# Designing a minibinder for a SnoaL-like protein

The target is a SnoaL-like domain-containing protein from Actinomycetota.

Target sequence: MGPYEKIIRSYFNACSEGEDTDISAHFSDDATIFDTNHPPVVGKPEIGVFWLKIRSKWQNAKWFVHRVVEDGETAAIEWAMTGDSQETSFVIHGSEHYEFKDGLIFEIRQYWTFDPSNLGGGLISYPYGESGRLGDESFD

Starting binder sequence: MKELFEEMLKRLKRLIKISEGSKDEEIRKLAKEVYKIAKEFEDDGVGSDEDVIILIKIYKKAIIDLII

The two are predicted to dock like this:
């Protein structure tokens, strides 16, 4: 496992389980998250608070890293976020790109969609969770 | 166009139902507001191109406001 994959997986674990300061500890002071669905989140403490806010909206909210590819001080990943509402569960699948500076996350560019008619989310007809596929714990 | 209108309305209603189960009171309030709009389209909409454009705009905004 490369050094940037370790950082990303630690960051995702902090999003699922940590405090806002555990999340923000992965970021440079002036880091920015760009996203396809909302305005940028700018700044280390703001990023920490942002993810805690999202986590608090849903029962059992959790983030997963499926795949990491790193090259120099950059990385690309595929990920999932799951959440429960009273009567149903949903999954959001996405991909994002990282720029690192001095061992800290400086920029993330996040791409995702959500289709409420397909609560399994993500790639159409992809066999999530099957052996050797995204969502299989031994593969991720 | 009527088929696209009905599909977009169905997707919006399902997003509303998910959002009504949120732990966040503001999301639940927004879901109720969006539900009133969706109901209005269900009762009075004719599935015109203009109706479909409005539903697409509401759906895009609802994803941002209700899920994020």
């Amino acid at each position: 496992m490369g050094p940037y994959e370790k950082i990303i997986r630690s960051y995702f674990n902090a999003c699922s389980e940590g405090e806002d300061t555990d999340i923000s500890a992965h970021f440079s002071d002036d880091a920015t998250i760009f996203d396809t669905n909302h305005p940028p989140v700018v700044g280390k403490p703001e990023i920490g608070v942002f993810w805690l806010k999202i986590r608090s909206k849903w029962q059992n909210a959790k983030w997963f890293v499926h795949r990491v590819v790193e090259d120099g001080e950059t990385a690309a990943i595929e990920w999932a976020m799951t959440g429960d509402s009273q009567e149903t569960s949903f999954v959001i699948h996405g991909s994002e790109h990282y720029e690192f500076k001095d061992g800290l996350i400086f920029e993330i560019r996040q791409y995702w969609t959500f289709d409420p008619s397909n609560l399994g989310g993500g790639l159409i007809s992809y066999p999530y969770g099957e052996s050797g596929r995204l969502g299989d714990e031994s593969f991720d | 166009m009527k088929e696209l209108f009905e599909e977009m309305l169905k997707r919006l209603k399902r997003l509303i139902k998910i959002s009504e189960g949120s732990k966040d009171e503001e999301i639940r309030k927004l879901a109720k507001e969006v539900y009133k709009i969706a109901k209005e389209f269900e009762d009075d909409g004719v599935g015109s191109d203009e109706d479909v454009i409005i539903l697409i705009k509401i759906y895009k905004k609802a994803i941002i406001d209700l899920i994020i």

All structures and binding effects described here are computed predictions, not laboratory measurements.

## R14->A

What does R14->A do in the binder's first helix? It gives a better predicted binder than the starting design and becomes the reference, the best design so far, on which the next variant is built. Arginine hydrogen-bonds to the backbone of target P116 and touches L119. Alanine gives up both contacts but still rests against P116 and adds S117, so a small side chain may suit this target loop.

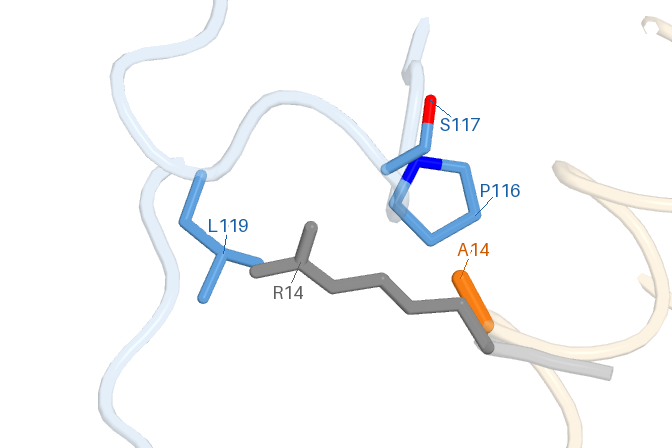
R14->A beside target P116, S117 and L119, with the old side chain gray, the new one orange and target residues blue. Throughout, dashed lines are the polar contacts of just the one model drawn; only those that persist from model to model count as bonds in the text.

## I63->F

How does I63->F in helix 3 fare? The calculation favors it, and it is carried forward. Isoleucine only grazes target N37, W112 and F114, whereas phenylalanine packs against them. The larger ring probably fills this partly aromatic patch better, outweighing the loss of binder Y59's hydrogen bond to the target backbone.

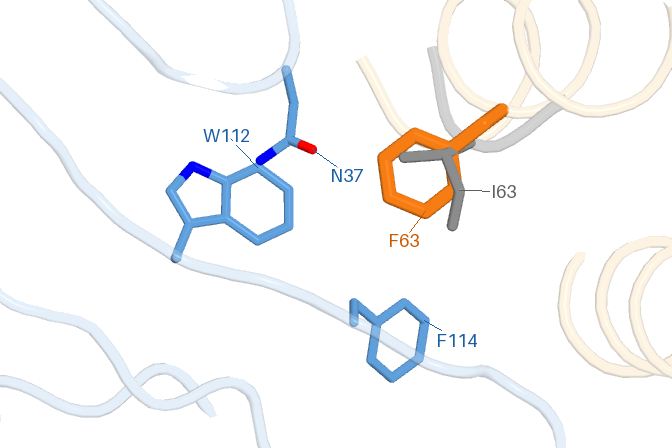
I63->F with target N37, W112 and F114.

## A14->M and S22->N

What happens when A14->M is paired with S22->N, in the loop after helix 1? Predicted binding is far weaker, so the reference stands. Binder A14 lies against target P116 and S117, while binder S22 touches target W58 and hydrogen-bonds to the K57 backbone. The variant cannot be placed reliably. Either larger side chain might crowd its site, but their effects cannot be separated.

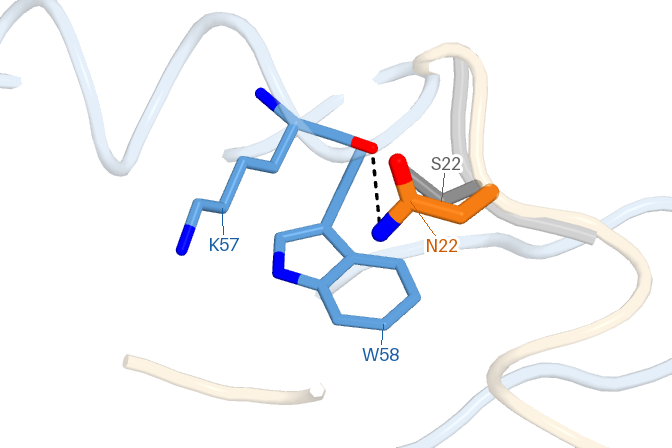
S22->N with target K57 and W58.

## I67->F and I68->H

What do I67->F and I68->H do at the binder's C-terminus? The pair is predicted to be advantageous and enters the reference. Phenylalanine keeps the contact with target W58 and adds I92, W112 and F114, though a backbone hydrogen bond to K57 goes. Histidine stays against target H38 and F50, trades W112 for P39, and hydrogen-bonds through its backbone to K53 as well as K57. Fuller packing of a hydrophobic pocket is a plausible cause, although neither substitution is tested alone.

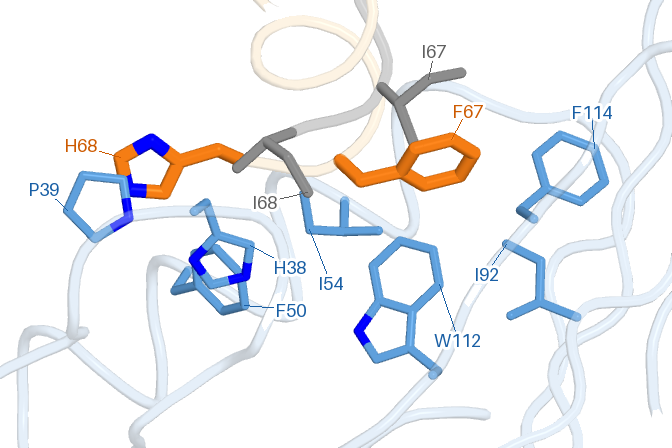
I67->F and I68->H among target H38, P39, F50, I92, W112 and F114.

## A14->M and F67->R

How does A14->M behave alongside F67->R? The calculation strongly disfavors this variant, and it is dropped. No dependable complex emerges. Arginine would bring a charge among target W58, I92, W112 and F114, where phenylalanine fits. However, methionine at binder position 14 also appears in the earlier unplaced variant and may share the blame.

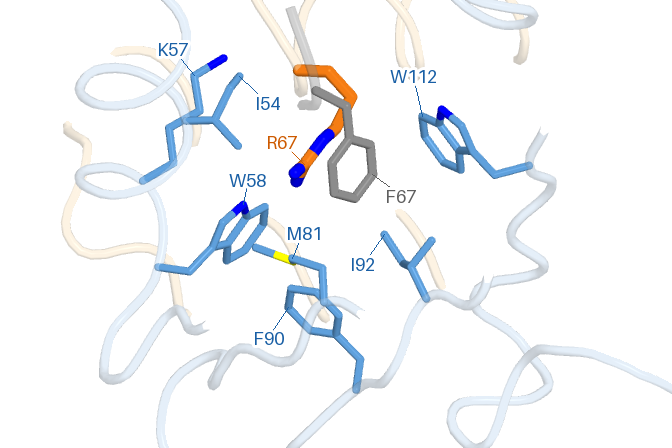
F67->R, overlaid on the reference pose, near target W58, F90, I92 and W112.

## L15->G and H68->S

What follows from L15->G in helix 1 together with H68->S? The result is a much poorer predicted binder, and neither is kept. Glycine hardly reaches target P116, which leucine covers. Serine retains target H38 and the backbone hydrogen bonds but loses P39 and F50. Both sites shed packing, and glycine may also loosen the helix.

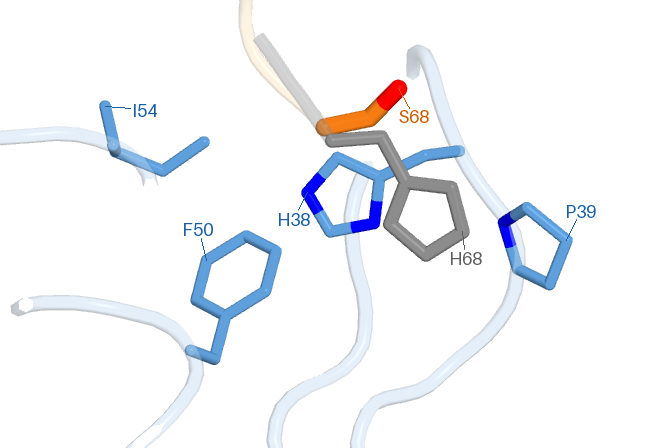
H68->S with target H38, P39, F50 and I54.

## I18->L and K23->L

What is the effect of I18->L in helix 1 with K23->L in the following loop? Predicted binding is stronger, making this the new reference. Binder L18 keeps target W58 and S85 and exchanges L119 for F90 and F114. Binder L23 makes the same contacts as lysine, with target K57, W58 and Q59. Leucine's shape may reach the aromatic cluster better from position 18, but either substitution could contribute.

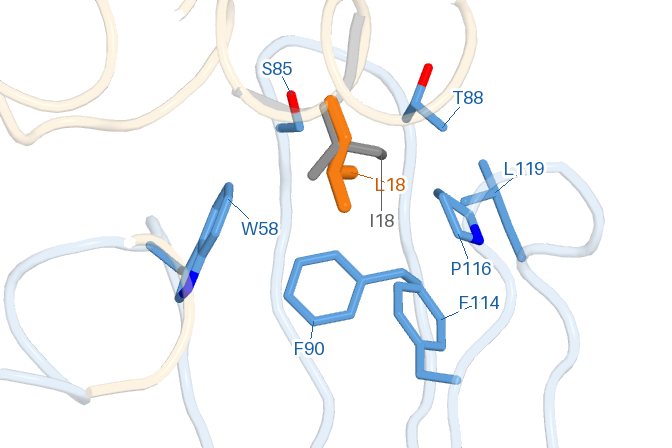
I18->L with target W58, S85, F90, F114 and L119.

## I27->V

Does I27->V in helix 2 change anything? It is predicted to be tolerated, without clear gain, so I27 stays. Valine packs against target K57, which isoleucine only brushes, but the closer contact appears to matter little.

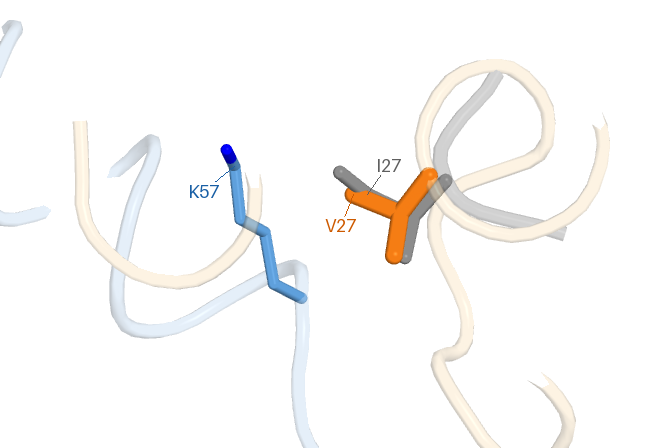
I27->V beside target K57.

## L18->A

How does the design respond to L18->A? The substitution is predicted to be severely damaging, and leucine is retained. The variant has no convincing bound arrangement. A methyl group presumably cannot span target W58, F90 and F114 as leucine does, which points to binder position 18 as a hydrophobic anchor.

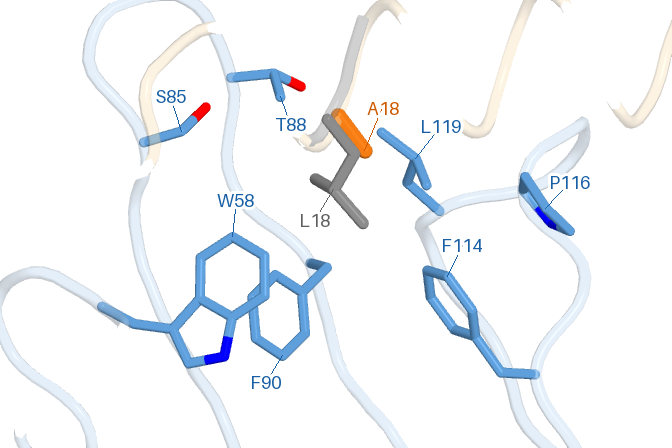
L18->A with target W58, S85, F90 and F114.

## D65->E

What comes of D65->E, near the end of helix 3? It is favored by the calculation and joins the reference. Both residues hydrogen-bond to target K57 through the backbone, so their own contacts do not explain the gain. Nearby, binder I64 now meets target H38, binder F67 reaches target F90, and the backbone of binder L66 bonds to target W58. The helix end may be seated better.

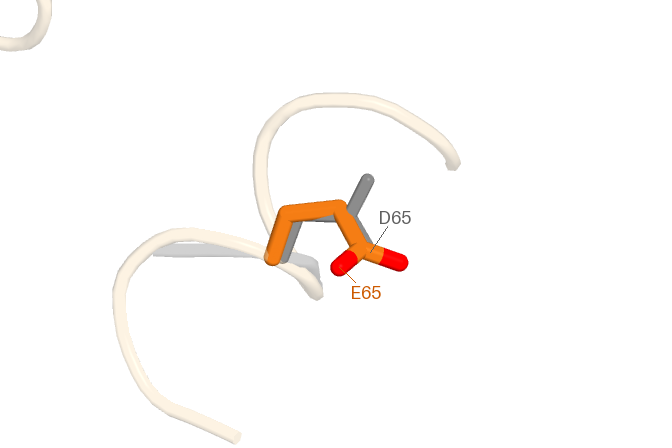
D65->E, with no target residue close enough to draw.

## L23->N

Where does L23->N leave the design? Predicted binding is weaker, so L23 remains. Asparagine preserves the backbone hydrogen bond and packing with target K57 but loses W58 and Q59. Leucine and the original lysine both reach those residues, suggesting that this loop position benefits from a longer stretch of hydrocarbon.

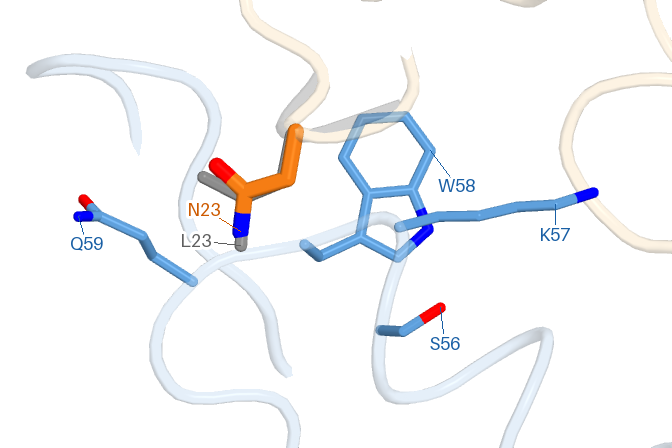
L23->N with target S56, K57, W58 and Q59.

## L18->S and E20->S

What do L18->S and E20->S do in helix 1? They make a far poorer predicted binder, with no reliable placement, and are discarded. Binder E20 scarcely touches target Q86, whereas binder L18 sits in the aromatic cluster. Given the alanine result, losing leucine is the likelier cause.

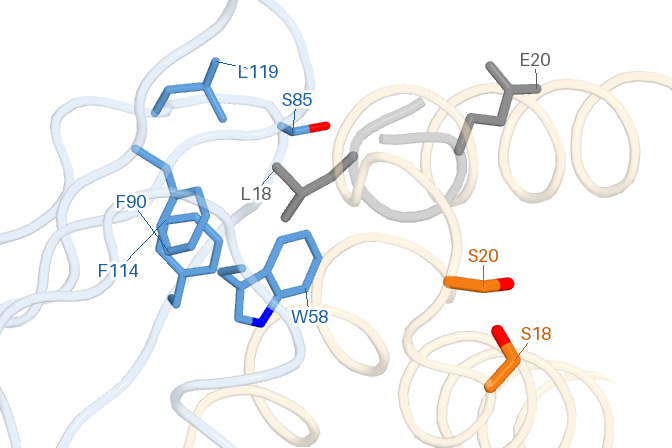
L18->S and E20->S, overlaid on the reference pose, near target W58, S85, F90 and F114.

## L66->F and F67->Y

How do L66->F and F67->Y fare in helix 3? They are heavily disfavored by the calculation, and the reference holds. Binder F66 adds target F90 and F114. Tyrosine leaves target W58, F90 and F114 for W51, I54 and M81, and hydrogen-bonds to target W63. Meanwhile, binder L18 loses target W58 and F90. The added bulk may displace that anchor, at a cost the new contacts do not repay.

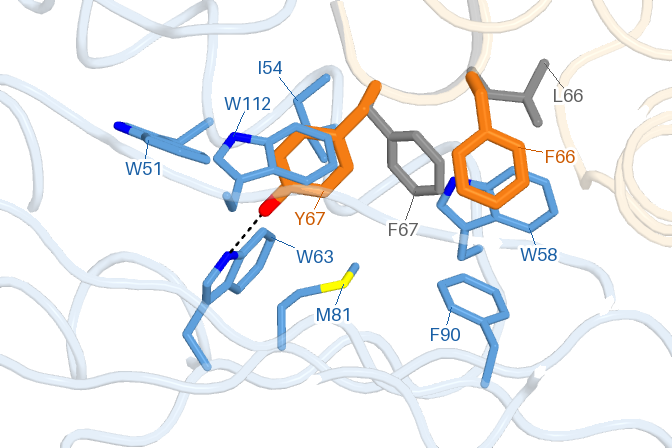
L66->F and F67->Y among target W51, I54, W58, W63, M81 and F90.

## E25->K and I53->N

What about E25->K in helix 2 with I53->N in helix 3? Predicted binding is essentially unchanged, and the pair is not adopted. Neither position contacts the target consistently before or after, which probably explains the indifference.

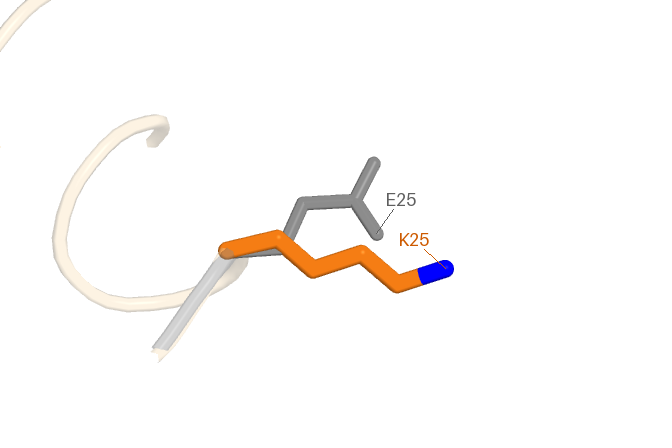
E25->K, with no target residue near enough to show.

## K2->Q

Does K2->Q, early in helix 1, matter? The calculation rates it about level with the reference, which is retained. Neither side chain has a lasting target contact, and binder I64 loses its contact with target H38 at no evident cost.

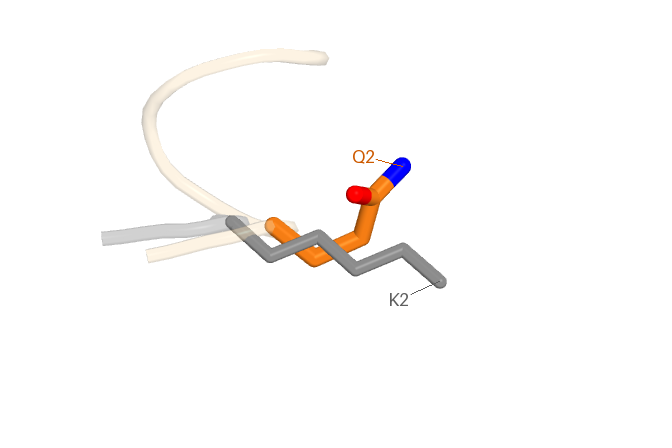
K2->Q, with no target residue within drawing range.

## S19->G

What does S19->G do in helix 1? It is predicted to be neutral and is not carried forward. Serine and glycine both merely skim target W58, so there seems to be little side-chain packing to lose.

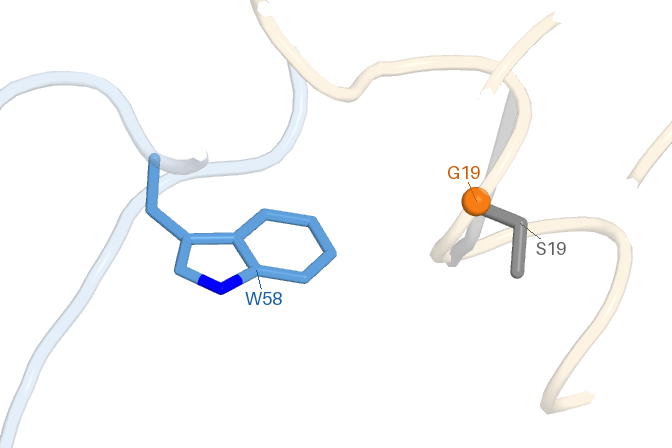
S19->G beside target W58.

## What the predictions favor

The best design carries R14->A, I18->L, K23->L, I63->F, D65->E, I67->F and I68->H, and is a far better predicted binder than the start.

Final sequence: MKELFEEMLKRLKALIKLSEGSLDEEIRKLAKEVYKIAKEFEDDGVGSDEDVIILIKIYKKAFIELFH

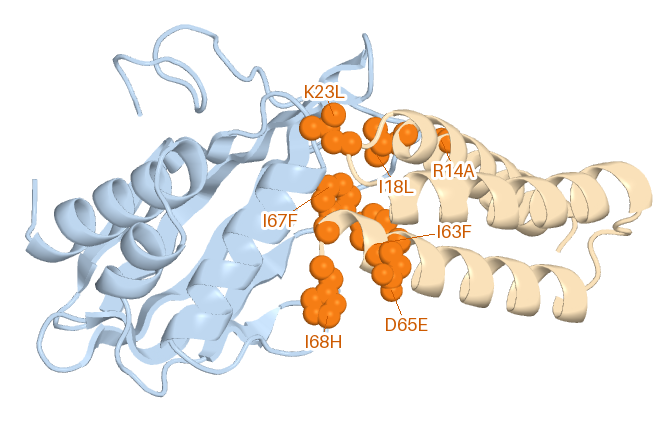
The final complex, with the target pale blue, the binder pale orange and the changed side chains as orange spheres.

The predictions favor well-fitted hydrophobic side chains against target W58, F90, I92, W112 and F114, supplied by leucine at binder position 18 and phenylalanine at 63 and 67. Around this core they favor alanine at 14 beside target P116, leucine at 23 along target K57 to Q59, histidine at 68 against target H38 and F50, and glutamate at 65. The best design also keeps binder L15 on target P116 and the hydrogen bond from binder S22 to target K57. Support for positions 15, 22, 67 and 68 comes only from paired substitutions.

The calculation argues against a small residue at 18 and asparagine at 23. It also disfavors the pairs containing methionine at 14, glycine at 15, asparagine at 22, phenylalanine at 66, arginine or tyrosine at 67, or serine at 68. Extra contacts appear to be of little use if they disturb the packing on the target's aromatic cluster.